Substitutions in a minibinder against a bacterial DUF3386 family protein

Target, a DUF3386 family protein: MATYTKEKDVETTQEDDSQAREALREVFGNTARWSADFKGFTADVTVNISGSEESGTITVEGPKEIEHTFQGEKHKEFLDENMASIAMHRGPRSFEESDGKYKLAFMDDGSHPQGRAISMGGDGMSSFYRIKDGRIQQINRKTPHMSFTINVEESVKNAEDKFLTHKYTVYYFNPENGSIKDVESYTDNYTRVGSFDLPQYRRIINAENGTVEAGFMQLSNHKLL

Starting minibinder: GETPIEIEVINLLKEVEDKLDKLEELVKQNNLEEAEKTFEKQVKLFKELKEKFPKMDDADDYRALKKEAKSYKRQSKELIKELRARQ

A model of the two together, with the target as the first chain:
């Protein structure tokens, strides 16, 4: 039986390929993001970590502007980290100031089950995406200090026919030898409020250090600011 | 390339790893006194990391590096607990 291992490192290129650039631009445009007029939202929130539950309220105006009523240290950490991550990924941004600022090139012919690889050349980082069916299927990132692969398992389309990631798995590797250290499995649901897809649910199943822990956050009664 | 905060986090993680290596050696030597001192220095480094992680700009990098720090912390705690129990 084959085991899952980190994909081999690929040398990033300094040459921009216009076909790779336009392919990634299209995929970027198919991804759901809050429009630039987003001002924030409030919601009721419950966090449950392995059966330990706390409820309260949260205000989110951006990835670094998150306030809530939580008191428990583990629950605060879970809420802060996950809400900041969602706000970062869903927040407004342009292709040119994010993915498009790098030199982009195809790395293979697209026969891989998760689609064609596009390298993001900048300066000594081995980052690449895999794209298929108009969306990101895989994100690979490696630095001397960390290595991970995000595998998108399932996406759904919002009211504007843009993709929201529904299920994905993250594999964390030892960057020196490529062994798997940790695996996380995510389930995300969104709810539409006005013109914004806001987080409604996230469950994480984390396999780490020989144990498995599950936690979720669930939001309700969203109000736009 | 170079966010100053990312460099600070990486350097702190390297210091934590060096202290973990030292702690492993001290456990082999059954040297509780020096192991406790080493662990106390690590605890200060973990507190610094906790303050700096939220300042990072990339949420995926933040989570990956934080998991690495937590792994080092867990390993260090297990080592010192084992050594204390041997006394």
């Amino acid at each position: 039986m084959a085991t899952y291992t980190k994909e081999k490192d690929v040398e990033t290129t300094q040459e921009d390929d216009s076909q790779a650039r336009e392919a990634l631009r299209e995929v970027f445009g198919n991804t759901a993001r809050w429009s630039a007029d987003f001002k924030g939202f409030t919601a009721d929130v419950t966090v449950n970590i392995s059966g330990s539950e706390e409820s309260g309220t949260i205000t989110v105006e951006g990835p670094k502007e998150i306030e809530h009523t939580f008191q428990g240290e583990k629950h605060k950490e879970f809420l802060d980290e996950n809400m900041a991550s969602i706000a970062m990924h869903r927040g407004p941004r342009s292709f040119e100031e994010s993915d498009g600022k790098y030199k982009l090139a195809f790395m293979d012919d697209g026969s891989h089950p998760q689609g064609r690889a596009i390298s993001m050349g900048g300066d000594g980082m081995s980052s690449f995406y895999r794209i298929k069916d108009g969306r990101i299927q895989q994100i690979n990132r490696k630095t001397p200090h960390m290595s991970f692969t995000i595998n998108v398992e399932e996406s759904v389309k919002n009211a504007e026919d843009k993709f929201l990631t529904h299920k994905y798995t993250v594999y964390y590797f030892n960057p020196e030898n490529g062994s798997i250290k940790d695996v996380e499995s995510y389930t995300d649901n969104y709810t539409r409020v006005g013109s914004f897809d806001l987080p409604q649910y996230r469950r994480i199943i984390n396999a780490e250090n020989g144990t498995v822990e599950a936690g979720f956050m669930q939001l309700s009664n969203h109000k736009l600011l | 390339g170079e966010t100053p905060i990312e460099i600070e986090v990486i350097n702190l993680l390297k210091e934590v790893e060096d202290k973990l290596d030292k702690l492993e050696e001290l456990v082999k030597q059954n040297n509780l006194e020096e192991a406790e001192k080493t662990f106390e220095k690590q605890v200060k480094l973990f507190k610094e990391l906790k303050e700096k992680f939220p300042k990072m700009d990339d949420a995926d990098d933040y989570r990956a590096l934080k998991k690495e720090a937590k792994s080092y912390k867990r390993q260090s705690k297990e080592l010192i607990k084992e050594l204390r129990a041997r006394q």

The structures and binding effects described here all came from computation, and none was measured.

1. The predicted consequence of G1Y was preserved binding relative to the reference, meaning the best design so far, here the starting sequence. Gly1, in the binder's N-terminal loop, had only grazed target Asp123, and tyrosine found no lasting partner. The backbone of binder Ile10 gained a hydrogen bond to target His145 without evident benefit, and the substitution was not kept.

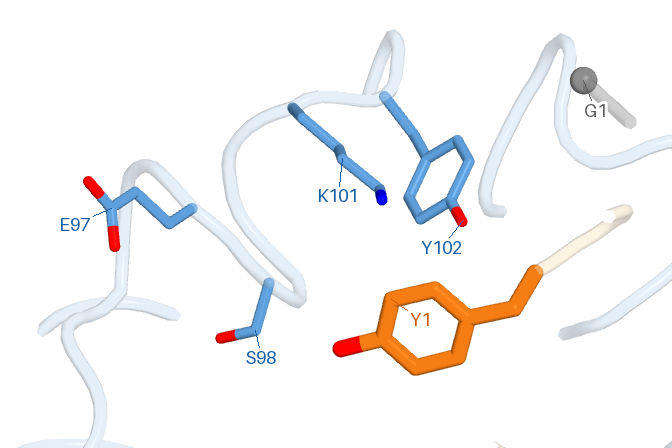
G1Y near target Lys101 and Tyr102, with the old binder laid onto the new pose, the old residue gray, the new one orange and target residues blue. Each close-up shows one of several predicted models, with close polar atoms joined by dashes; the discussion ignores those that don't recur across predictions.

2. Judged against the reference, the K55W mutant's predicted hold on the target was far looser. Lys55, in binder helix 2, had only brushed target Lys64, yet with tryptophan there the binder could not be placed reliably. So faint a contact does not explain the loss, though the bulky ring may have been hard to accommodate. The reference stood.

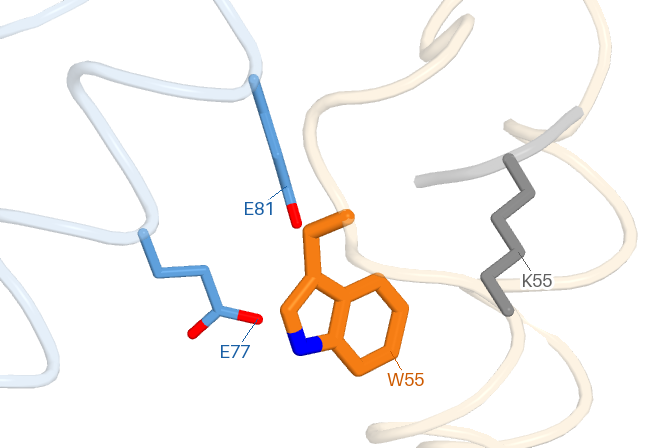
K55W laid onto the earlier design's pose, with target Glu77 and Glu81.

3. Introducing G1D, D61F and K67Y into the binder lowered its predicted affinity. In helix 3, Phe61 packed against target Met125 and Thr143 but lacked the aspartate's salt bridge to target Arg141. Binder Lys67 had paired with target Asp182, Glu184 and Glu208, whereas tyrosine only lay against Tyr172 and Asp182, hydrogen bonding to the latter. Binder Asp1 made no stable contact. The lost charge pairs are a plausible cause, though no single substitution could be blamed, and all were dropped.

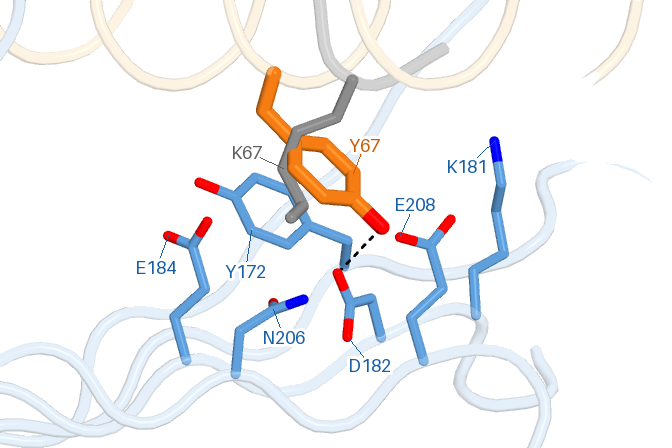
K67Y among target Tyr172, Asp182, Glu184 and Glu208.

4. With N30Q, K55E and S71D in place, modelled binding fell. Binder loop position 30 had no regular partner before or after, and Glu55 skimmed target Lys64 much as lysine had. In helix 3, Asp71 formed a new salt bridge to target Lys181 but also sat near target Glu208, where repulsion may have offset it. Binder Arg63 lost its bridge to target Glu81 as well. The set was discarded.

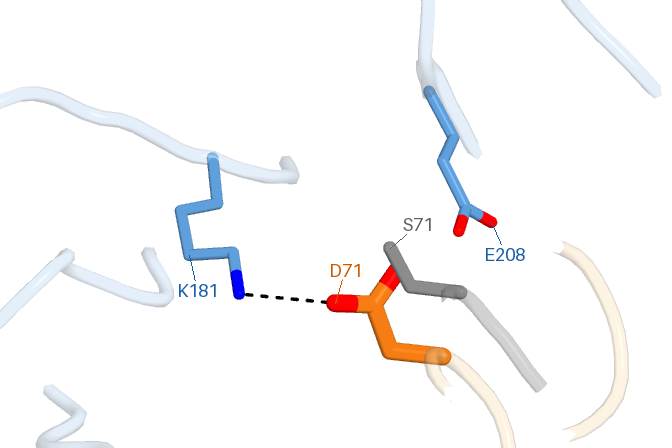
S71D with target Lys181 and Glu208.

5. The computed consequence of R63K, L65K and E78D, all in binder helix 3, was greatly weakened binding, with no dependable bound arrangement. Arg63 had bridged to target Glu81 and Glu184 and hydrogen bonded to Tyr186, Leu65 had rested on target Met146, and Glu78 had lacked a steady partner. Lysine may have been a poor stand-in for arginine's branched head or for leucine's nonpolar surface, but these effects were not separated. Nothing was retained.

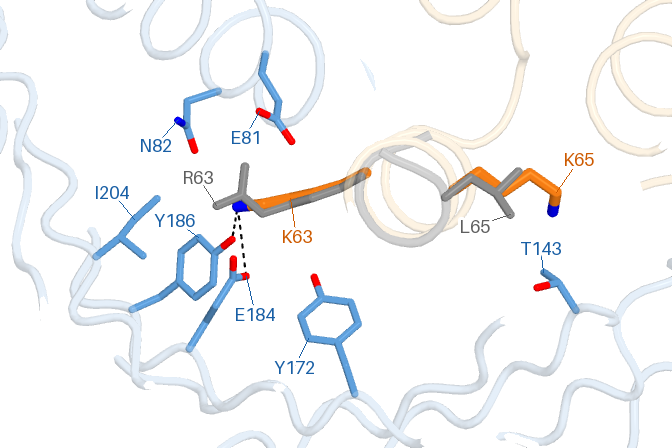
R63K and L65K with target Glu81, Thr143, Glu184 and Tyr186.

6. Compared with the reference, the M56E mutant was expected to hold the target much more loosely. Met56, in the binder loop between helices 2 and 3, had made only glancing contact with target Lys64, and the mutant gave no trustworthy pose. The contacts leave this unexplained, although methionine may have supported the loop's shape in a way a charged residue could not. Met56 stayed.

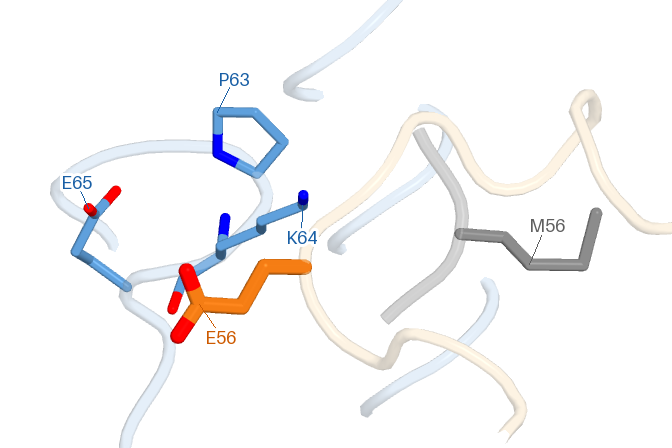
M56E laid onto the earlier design's pose, with target Pro63, Lys64 and Glu65.

7. Introducing D61N into the binder raised its predicted affinity. Asp61 had packed against target Arg141 and Met146, forming a salt bridge with the arginine. The similarly sized but neutral asparagine held Arg141 by a hydrogen bond and packed against it and target Met125. Elsewhere, the backbone of binder Asp57 bonded to target Arg93 and binder Tyr62 met target Ala84. Binder Arg63 traded its salt bridges for a hydrogen bond to target Tyr168, and binder Asp60 lost its bond to target His89. Removing a charge from an aspartate-rich stretch perhaps let the region settle more comfortably. This mutant became the reference.

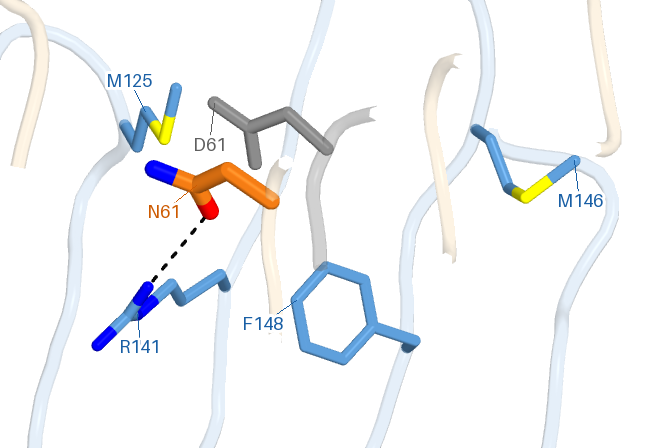
D61N with target Met125, Arg141, Met146 and Phe148.

8. With E2D, K14V and E68D in place, computed binding stayed level. Shortening binder Glu2 gave up its contacts along the target loop from Asp123 to Met125. Val14, in helix 1, leaned on target His145, while Asp68, in helix 3, exchanged packing against target His145 and Met146 for a salt bridge to Lys181. Gains and losses may have cancelled, and the reference was unchanged.

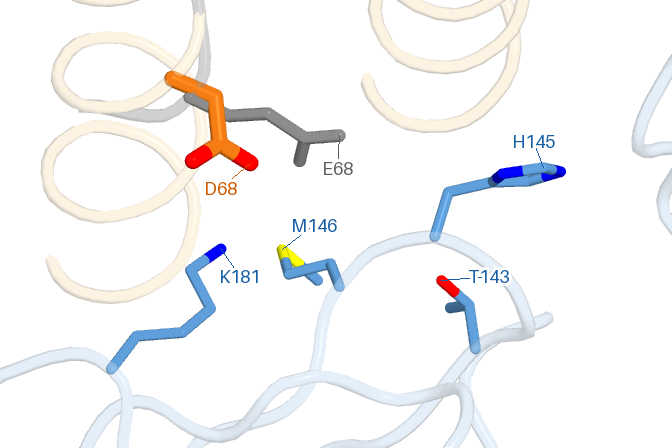
E68D with target His145, Met146 and Lys181.

9. The predicted result of L13V, D58L and K67L was severely weakened binding, and no convincing complex emerged. Each replaced a binder residue with a job at the interface: Leu13 had packed against target His145, Asp58 had paired with target Arg141, and Lys67 had engaged the target's Asp182, Glu184 and Glu208. Leucine cannot form salt bridges, which probably contributed, though each substitution's share was unclear. None went forward.

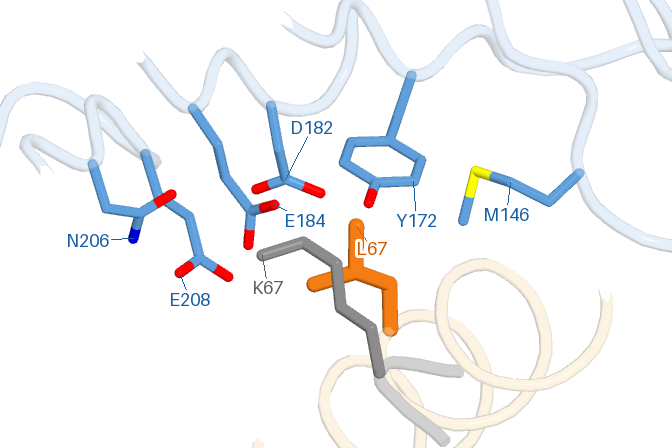
K67L with target Tyr172, Asp182, Glu184 and Glu208.

10. Set against the reference, the K14D mutant's modelled hold was neither firmer nor looser. Lys14, in binder helix 1, had scarcely reached target His145, and aspartate made a hydrogen bond to it. Such a bond can be worth little when both partners must give up water to form it, which may have applied here. The reference kept its lysine.

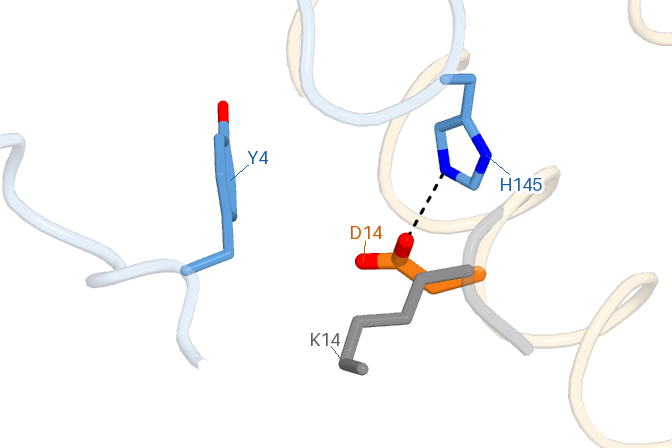
K14D with target Tyr4 and His145.

11. Putting R63A into the binder lowered its computed affinity. In the reference, Arg63 reached from helix 3 to pack against and hydrogen bond with target Tyr168 and Tyr186, whereas alanine merely grazed target Tyr172. Truncation also removed a positive charge from near target Arg202, but any relief was apparently outweighed by the lost tyrosine contacts. The arginine was retained.

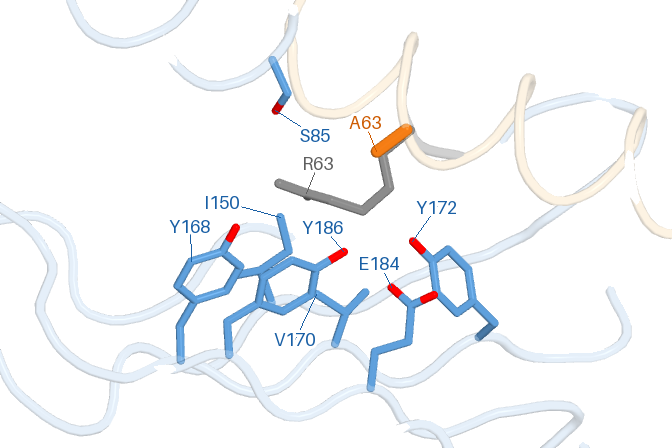
R63A with target Tyr168, Tyr172, Glu184 and Tyr186.

12. With E2F, K14D and E68A in place, predicted binding rose sharply, and the pose shifted. Binder Glu2 had lain along target Asp123, Gly124 and Met125. Phenylalanine instead covered target Met125, Thr143 and Pro144, while binder Gly1 took over the backbone hydrogen bond to Asp123. Binder Asp14 touched target Tyr4 and bonded to His145, and binder Ala68 kept the glutamate's packing against target His145 and Met146 without its charge. Binder Asp60 regained its bond to target His89, and the backbone of binder Lys55 bonded to target Lys64, though the bond to target Arg93 was lost. Since K14D alone had been neutral, the gain probably involved the more nonpolar contacts at positions 2 or 68, or the combination. This mutant became the reference.

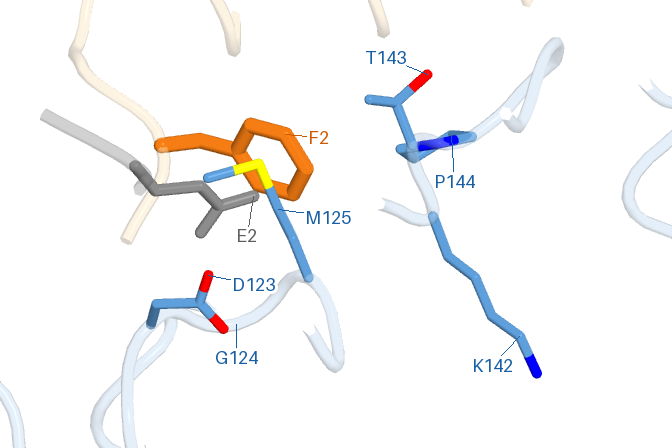
E2F with target Asp123, Met125, Thr143 and Pro144.

13. The expected consequence of F2Y was preserved binding. Tyrosine in the binder's N-terminal loop stayed against target Met125 and added a hydrogen bond to the backbone of target Lys142, but no longer packed against Thr143 and Pro144. The trade seemed even, suggesting that either aromatic ring served here. Phe2 remained in the reference.

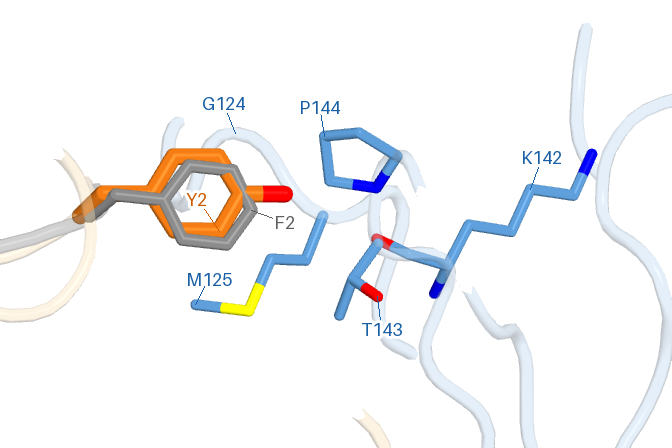
F2Y with target Met125, Lys142, Thr143 and Pro144.

14. Judged against the reference, the E15Q mutant's predicted grip was no tighter and no weaker. Neither glutamate nor glutamine at this position in binder helix 1 made lasting contact with the target, so removing the charge presumably left the interface undisturbed. It was not carried forward.

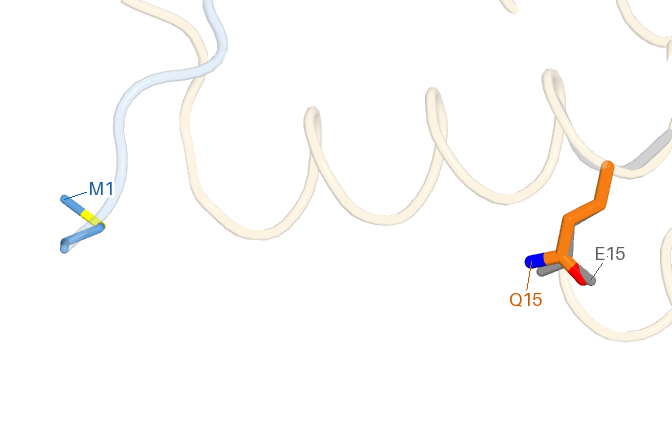
E15Q with target Met1.

15. Introducing K55E, N61V and L65M reduced the binder's modelled affinity. Glu55 kept the backbone hydrogen bond to target Lys64, and Met65 packed against target Thr143, which leucine had only brushed. Val61 touched target Met125 but had no side-chain group to bond with Arg141, and binder Gly1 lost its backbone bond to target Asp123. The missing polar contact at position 61 is a reasonable suspect, as with D61F, but neither was tested alone, and K55E had also appeared in an earlier losing set. The reference stood.

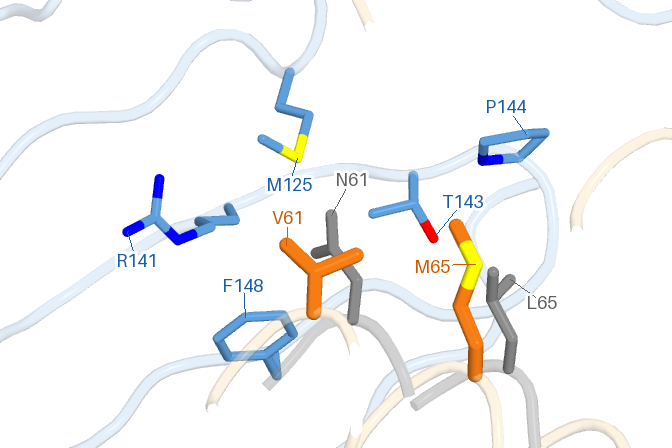
N61V and L65M with target Met125, Arg141 and Thr143.

16. With E17Y, K55Q and K77E in place, predicted binding held steady. Tyr17 in binder helix 1 stayed at the fringe of target His145, and position 77 in helix 3 had no stable partner with either charge. Binder Gln55 preserved the bond to target Lys64, as might be expected of a contact made through the backbone. None of these was adopted.

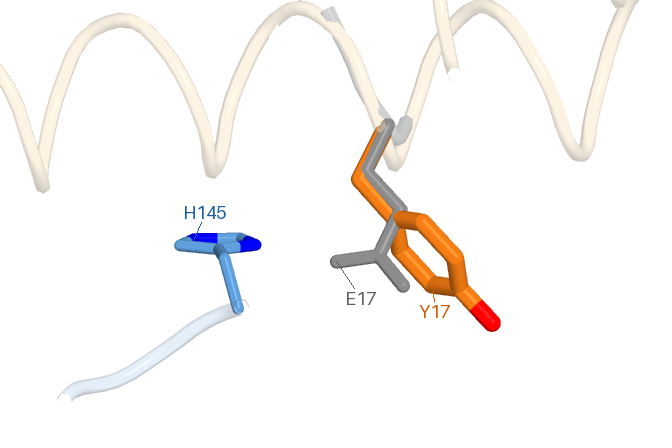
E17Y with target His145.

17. The computed effect of E17Y on its own was unchanged binding. Binder Glu17 had made marginal contact with target His145, and tyrosine only skirted His145 and Glu176. The ring probably buried too little surface to matter, so the reference kept glutamate.

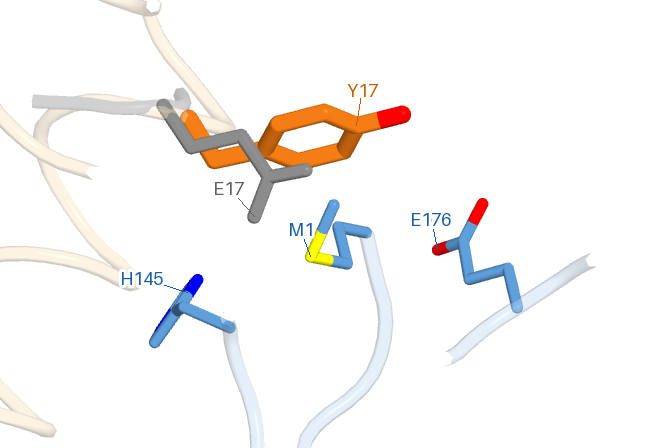
E17Y with target Met1, His145 and Glu176.

18. Relative to the reference, the D58L mutant's predicted hold was looser. Asp58, in the binder loop before helix 3, had formed a salt bridge with target Arg141, while leucine settled against target Ala84. Nearby, binder Asp57 gained packing against target Met88, but binder Lys55, Ala59 and Asp60 lost contacts with target Lys64, Ser85 and His89, respectively. The bridge seems to have helped position this whole segment, and the substitution was rejected.

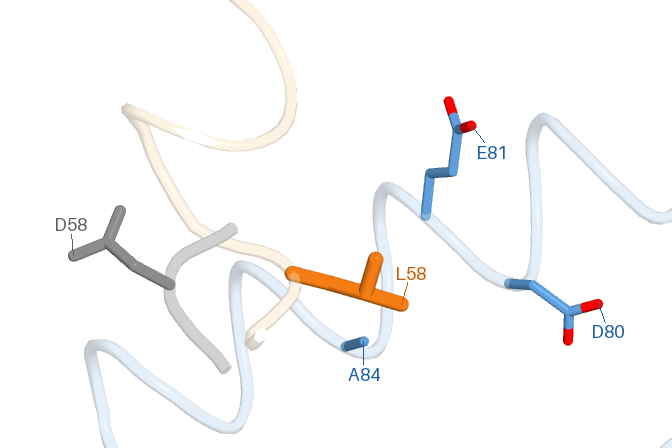
D58L with target Asp80, Glu81 and Ala84, the old binder laid onto the new pose.

The best design overall was mutant 12, which carried E2F, K14D, D61N and E68A and was predicted to bind far better than the start, with a confidently modelled interface.

Its sequence: GFTPIEIEVINLLDEVEDKLDKLEELVKQNNLEEAEKTFEKQVKLFKELKEKFPKMDDADNYRALKKAAKSYKRQSKELIKELRARQ

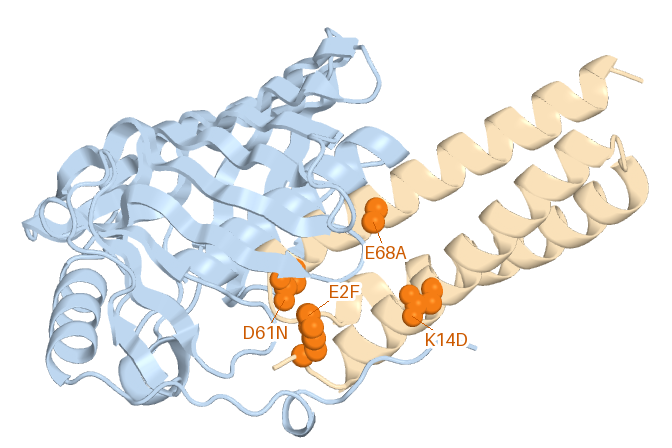
The whole final complex, with the target pale blue, the binder pale orange and side chains that differ from the start as orange spheres.

For this target, the predictions favored an interface carried mainly by binder helix 3 and the loop leading into it. In the loop, acidic residues met basic ones, binder Asp57 pairing with target Lys64 and binder Asp58 with target Arg141. Along the helix the charges were reversed: binder Arg63, Lys66 and Lys67 faced target Glu77, Glu81, Asp182, Glu184 and Glu208, with Arg63 also bonding to target Tyr186. Small alanines at binder positions 59, 64 and 68 sat against a surface that included target Met88, Met146 and Phe148. Single substitutions gave the clearest support for aspartate at 58, arginine at 63 and, at 61, a neutral asparagine able to hydrogen bond with target Arg141.

Toward the binder's N-terminus, the favored design placed an aromatic ring at position 2 against target Met125, with binder Ile10, Leu13 and Asp14 lining target Pro144 and His145. The benefits of Phe2 and Ala68 were never separated, and binder positions 14, 15, 17 and 77 tolerated the changes tried.

The predictions argued against leucine at binder position 58, truncation of Arg63, tryptophan at 55 and glutamate at 56, even though the original residues at the last two sites hardly contacted the target. Hydrophobic replacements at 61 and 67 also looked unfavorable, with less certainty because they came only alongside other substitutions.